The target was a helix-turn-helix domain-containing protein from Lactobacillus.

Target sequence: MEAVEQANSLVSEAFELVYKDAKSKAPKLKNPMYGYFNKTKASVYLGISRTTFDVWLKKYQIPYTMIDGIRRYAKKDLDKFMEEHKR

Starting nanobody, numbered sequentially along the chain: QVQLVESGGGLVQAGGSLRLSCAASGRLSSDDAMGWFRRAPGKEREFVATITGRGDRTFYTDSVKGRFTISRDHAKNTVSLQMNSLRPEDTAVYYCAALRGDYGPYDEEDVDYWGQGTRVTVSA

All structures and binding effects described here were predicted by computation, and none was measured in a laboratory.

The first variant put L99R into CDR3, and it ranked lower than the starting design, which remained the parent, meaning the best design so far. The leucine had only grazed target K39 and R50, and with arginine the nanobody could not be placed reliably. A positive charge beside those basic side chains was probably repelled.

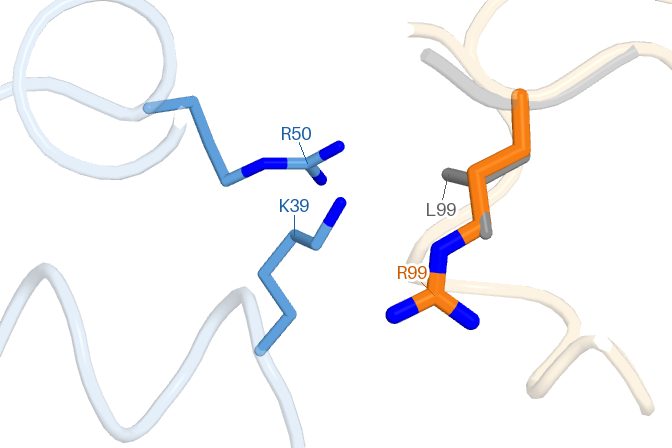
L99R laid onto the parent's pose near target K39 and R50, with the old side chain gray, the new one orange and target residues blue. These views use one predicted model apiece and draw its polar contacts as dashes; only those that persist from model to model count as bonds in the text.

Pairing R100F with Y106K, both in CDR3, was predicted to diminish binding sharply. In the parent, R100 made a backbone hydrogen bond to target K39, and Y106 rested against target I70. The variant had no dependable pose, so the damage could not be divided between the swaps.

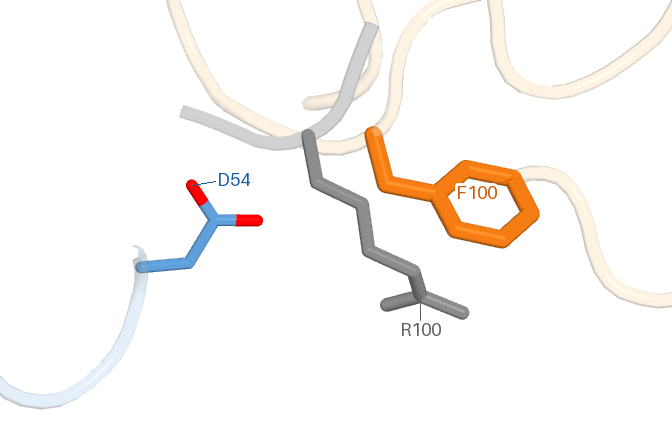
The R100F swap, shown with target D54.

Y106K alone also ranked lower, though less severely, and again left the binding geometry uncertain. A charged lysine was plausibly a poor substitute for an aromatic ring against the nonpolar target I70. The milder loss suggested that R100F had added harm of its own.

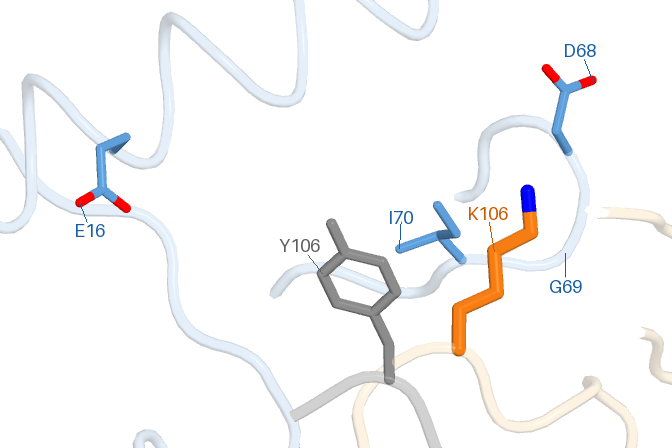
The Y106K swap, with target E16, D68, G69 and I70.

With R100K, predicted binding was essentially unchanged, and the parent was kept. Lysine preserved both the charge and the backbone hydrogen bond to target K39, a bond that needs no particular side chain. Binder Y103 picked up packing against target M66 without evident benefit.

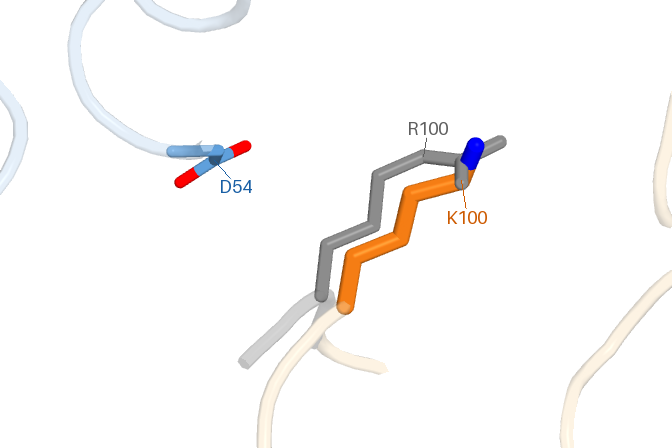
The R100K swap, shown with target D54.

The next variant combined Y103W and D110S in CDR3, and the predicted effect was strongly negative. Y103 had leaned on target R71. D110 had packed against target N38 and K39, hydrogen-bonded to the backbone of K39 and T40 and to the T40 side chain, and made a backbone hydrogen bond to R50. No reliable pose emerged. Disrupting that network seemed a likely cause, although the bulkier tryptophan could have contributed.

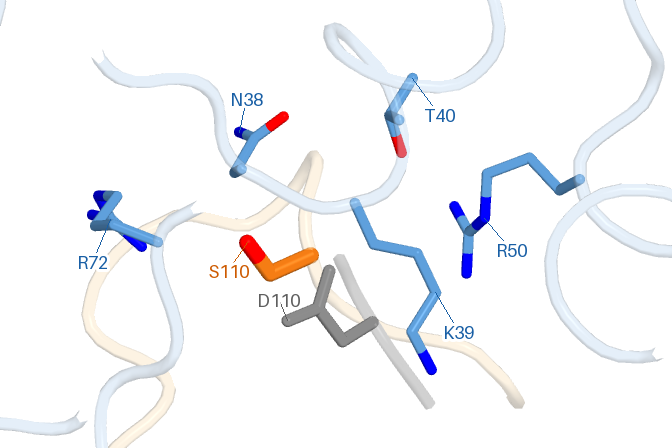
The D110S swap, with target N38, K39, T40, R50 and R72.

D110H on its own ranked far lower. The complex could no longer be modelled with confidence, but the parent suggested why. Its aspartate met target K39 and T40 at the start of a helix, where exposed backbone amides suit a small carboxylate. A larger, mostly neutral histidine ring would struggle to cap the helix in the same way.

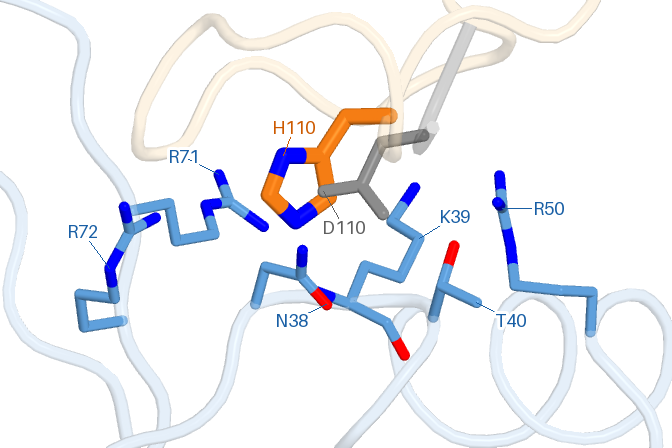
D110H laid onto the parent's pose, with target N38, K39, T40, R50, R71 and R72.

The swap L99E was predicted to boost binding, and this variant became the parent. Where leucine had scarcely reached the target, glutamate formed a salt bridge with target K39. The pose shifted, and binder Y103 settled against target M66. Taken with the arginine result, this argued that position 99 responded to charge, with an acid complementing the basic patch opposite.

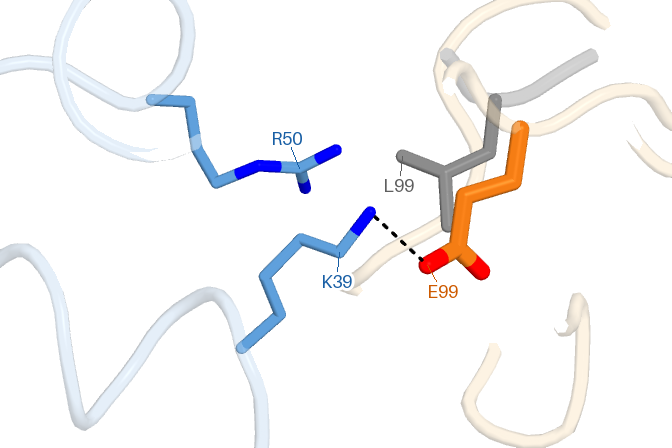
The L99E swap, with target K39 and R50.

D102Q and P105R, made together in CDR3 of this parent, reduced predicted binding. Neither original residue had held a steady contact with the target. Q102 still had none, while R105 came to lie against target G69. That added contact did not explain the loss.

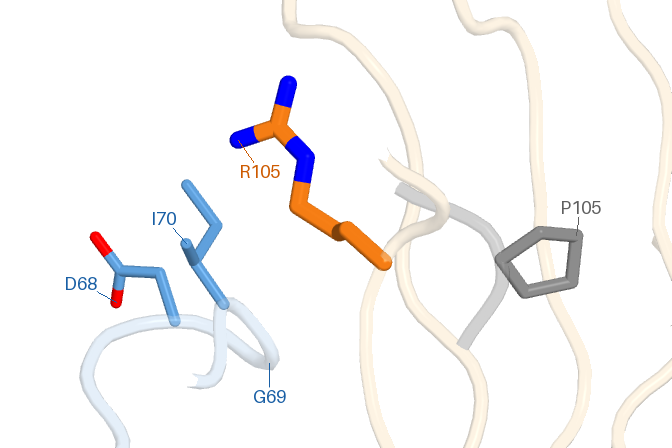
P105R with the parent laid onto the new pose, near target D68, G69 and I70.

A variant with R57N in CDR2 and Y106K ranked below the parent. Position 57 lost its faint touch on target M66. In this parent, Y106 hydrogen-bonded to the backbone of target G69 and packed against G69 and I70, whereas lysine kept the packing but bonded to the backbone of target D68. Binder Y103 gained a hydrogen bond to target Y64, and binder D110 a salt bridge with target R50. The contacts gave no clear reason for the decline, though it echoed the earlier Y106K result.

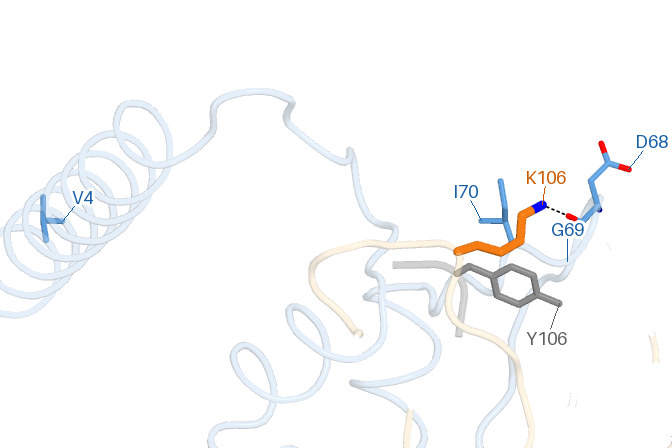
The Y106K swap, with target V4, D68, G69 and I70.

For P105R alone, the predicted effect was negative. Unlike the proline, arginine made a backbone-to-backbone hydrogen bond with target G69 and packed against G69 and I70. However, the pose moved: binder Y106 came off target I70, binder Y103 traded target M66 for K39 and L57, and binder D110 gained a salt bridge with target R50. The arginine and the neighbouring Y106 may have been competing for the same surface.

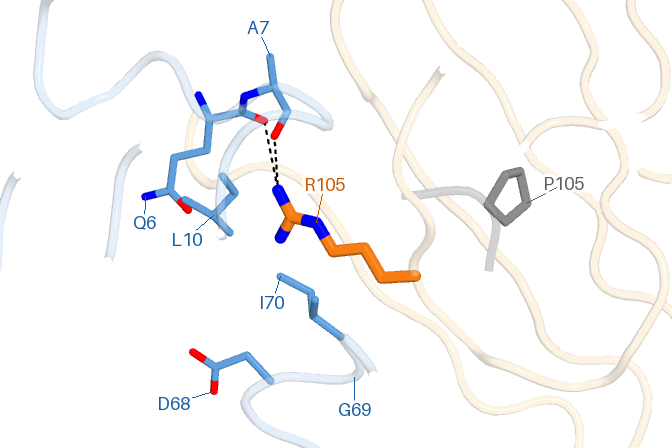
P105R with the parent laid onto the new pose, near target Q6, A7, L10, D68, G69 and I70.

Y106L by itself was predicted to diminish binding. Leucine kept no steady contact, giving up the tyrosine's hydrogen bond to target G69 and its packing against G69 and I70. In the shifted pose, binder D110 formed a salt bridge with target R50, which apparently did not make up for the loss.

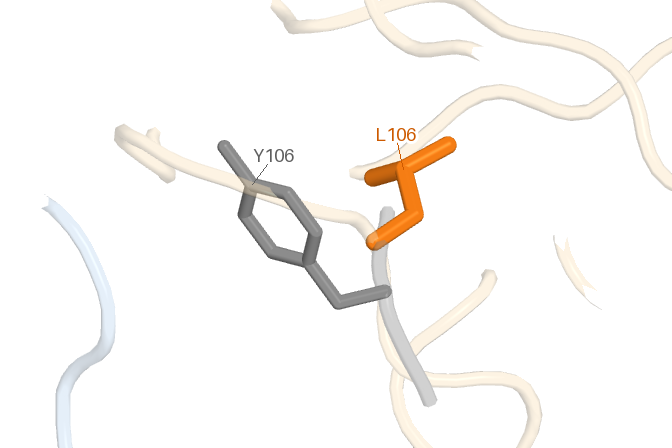
Y106L with the parent laid onto the new pose and no target residue close enough to draw.

When P105R and Y106L were combined, predicted binding improved, and both swaps joined E99 in a new parent. R105 made its main-chain hydrogen bond with target G69 and lay against G69 and I70, while L106 had no steady partner. As the pose shifted, binder E99 added packing against target K39 and binder Y103 left target M66. Each swap had ranked lower alone, so the gain belonged to the pair. Perhaps the smaller leucine let arginine take over the tyrosine's patch without competition.

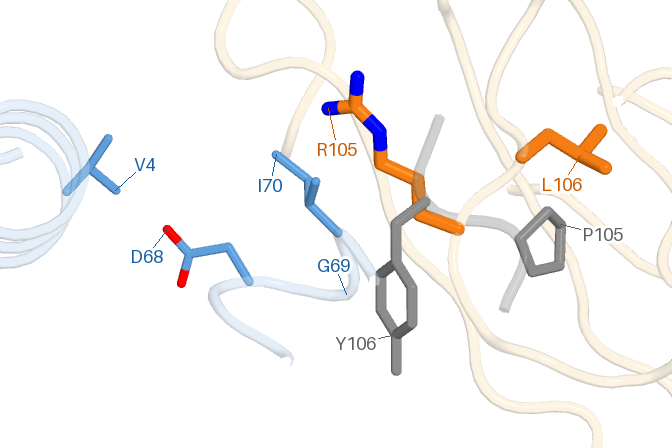
The P105R and Y106L swaps, with target V4, D68, G69 and I70.

R100S with D102Q ranked higher, and both were carried forward. Serine kept the backbone hydrogen bond to target K39, Q102 just brushed target K39 and R71, and binder F59 lost its packing against target D68. These modest changes did not account for the gain. Removing a positive charge near a basic surface may have helped, but neither swap was tested alone.

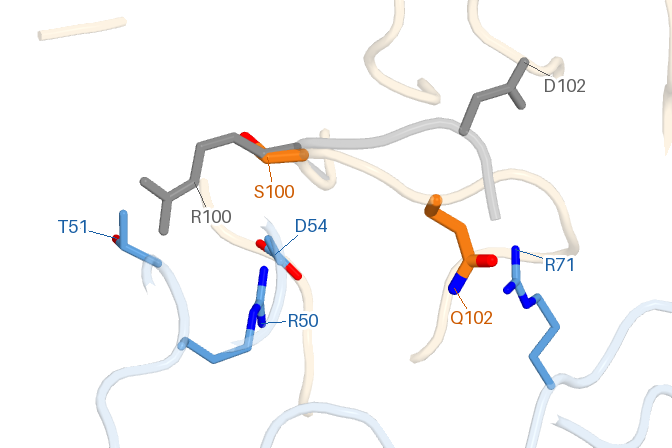
The R100S and D102Q swaps, with target R50, T51, D54 and R71.

With D110T, predicted binding was greatly reduced. Threonine retained the packing against target N38 and the backbone hydrogen bond to target R50, but lost the aspartate's hydrogen bonds to target K39 and T40. Binder D107 and E109 also lost contacts with target N38, and a new backbone hydrogen bond from binder G101 to target K39 did not compensate. A neutral, branched side chain seemed unable to cap the helix here.

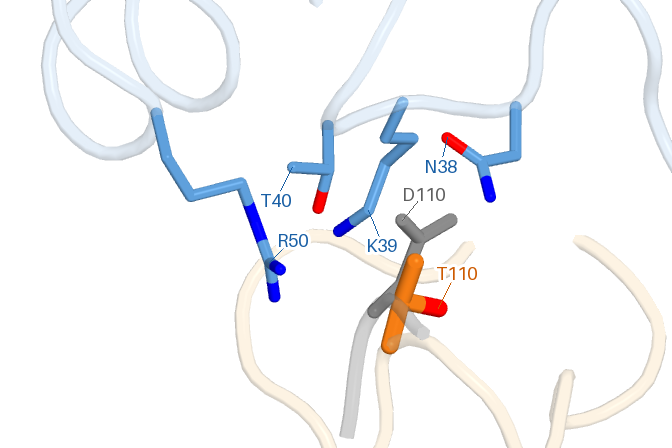
The D110T swap, with target N38, K39, T40 and R50.

Two CDR3 swaps, S100R and E109D, together left predicted binding about the same, so the parent stood. Arginine kept the backbone bond to target K39 but brought its charge close to target R50. The shorter D109 held its hydrogen bonds to target N38 and T40, yet lost the packing on both and the salt bridge with target K41. Binder D107 lost its hydrogen bond to target N38, while binder Y103 gained packing against target R71. Why these losses cost so little was unclear.

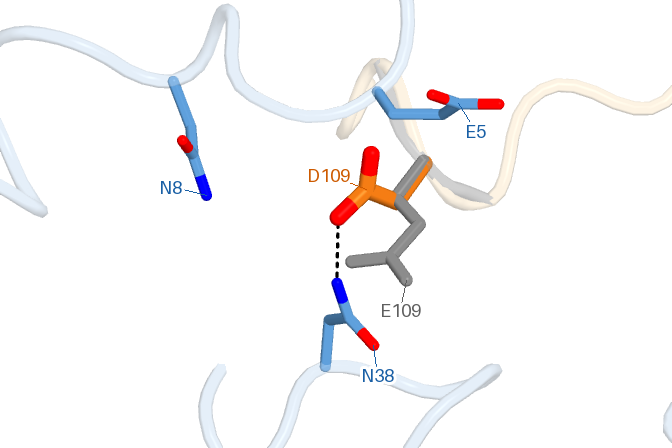
E109D with the parent laid onto the new pose, near target E5, N8 and N38.

F59Q in CDR2, together with E99W, ranked far lower. F59 had rested on target G69, and E99 had packed and formed a salt bridge with target K39. The variant yielded no trustworthy pose. Losing the acid fitted the charge preference inferred at position 99, but tryptophan's bulk or the missing phenylalanine could also have mattered.

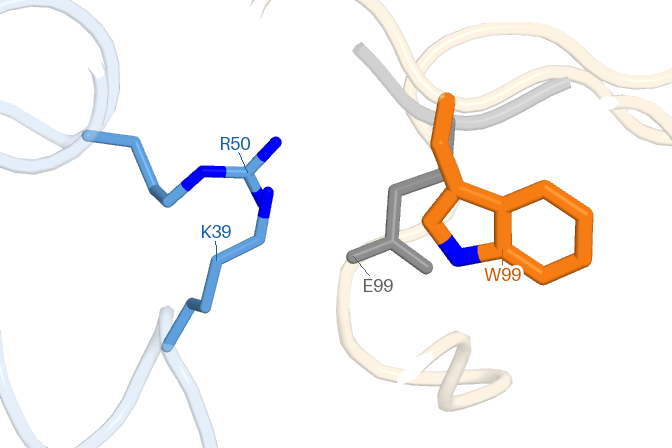
E99W laid onto the parent's pose, near target K39 and R50.

The predicted effect of D110E was strongly negative. Glutamate reproduced the aspartate's contacts and even added a hydrogen bond to target N38. Meanwhile, binder D107 and E109 both lost their hydrogen bonds to that asparagine, and D107 its packing too. The extra methylene probably unsettled these neighbours, implying that length mattered here as well as charge.

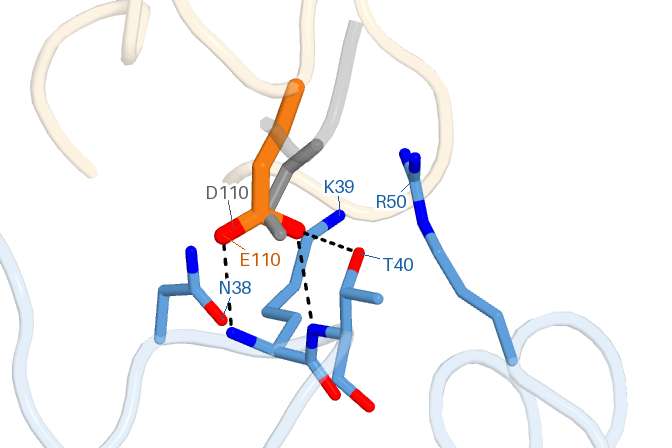
The D110E swap, with target N38, K39, T40 and R50.

S100R and R105P, which restored two starting residues, were predicted to diminish binding greatly. Position 100 kept its backbone bond to target K39. Proline still packed against target G69 and I70, but the main-chain hydrogen bond to G69 disappeared, consistent with proline's lack of an amide hydrogen. The pose shifted, binder Y103 met target R71, and binder D107 lost its hydrogen bond to target N38. Since S100R had been tolerated alongside E109D, R105P was the likelier cause, though it was not isolated.

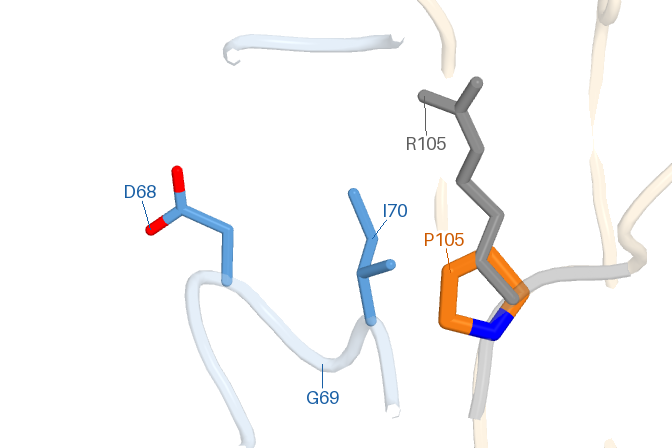
R105P with the parent laid onto the new pose, near target D68, G69 and I70.

The best design overall carried L99E, R100S, D102Q, P105R and Y106L. It ranked far higher than the starting nanobody, and its interface was predicted with moderate confidence.

Final sequence: QVQLVESGGGLVQAGGSLRLSCAASGRLSSDDAMGWFRRAPGKEREFVATITGRGDRTFYTDSVKGRFTISRDHAKNTVSLQMNSLRPEDTAVYYCAAESGQYGRLDEEDVDYWGQGTRVTVSA

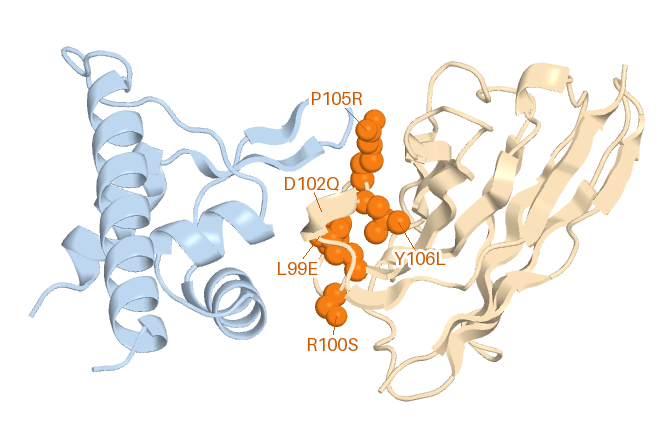
The whole final complex, with the target pale blue, the binder pale orange and side chains that differ from the start as orange spheres.

The predictions favored an acidic CDR3 facing the target's basic surface. Aspartate at binder position 110 was central, hydrogen-bonding to target K39 and T40. Around it, binder E99, D107, E109 and D112 formed salt bridges with target K39, R72, K41 and R50, respectively. Glutamate at 99 improved predicted binding by itself, position 109 tolerated aspartate in a paired swap, and 107 and 112 were never varied.

At target G69 and I70, the predictions favored packing plus a hydrogen bond to the target backbone. This came from binder Y106 or, better, from R105 paired with leucine at 106, with binder F59 alongside. Binder position 100 bonded through its backbone, and serine there was favored in company with Q102. The predictions argued against replacing D110, even with glutamate, against arginine at 99 or lysine at 106, and against making either P105R or Y106L without the other.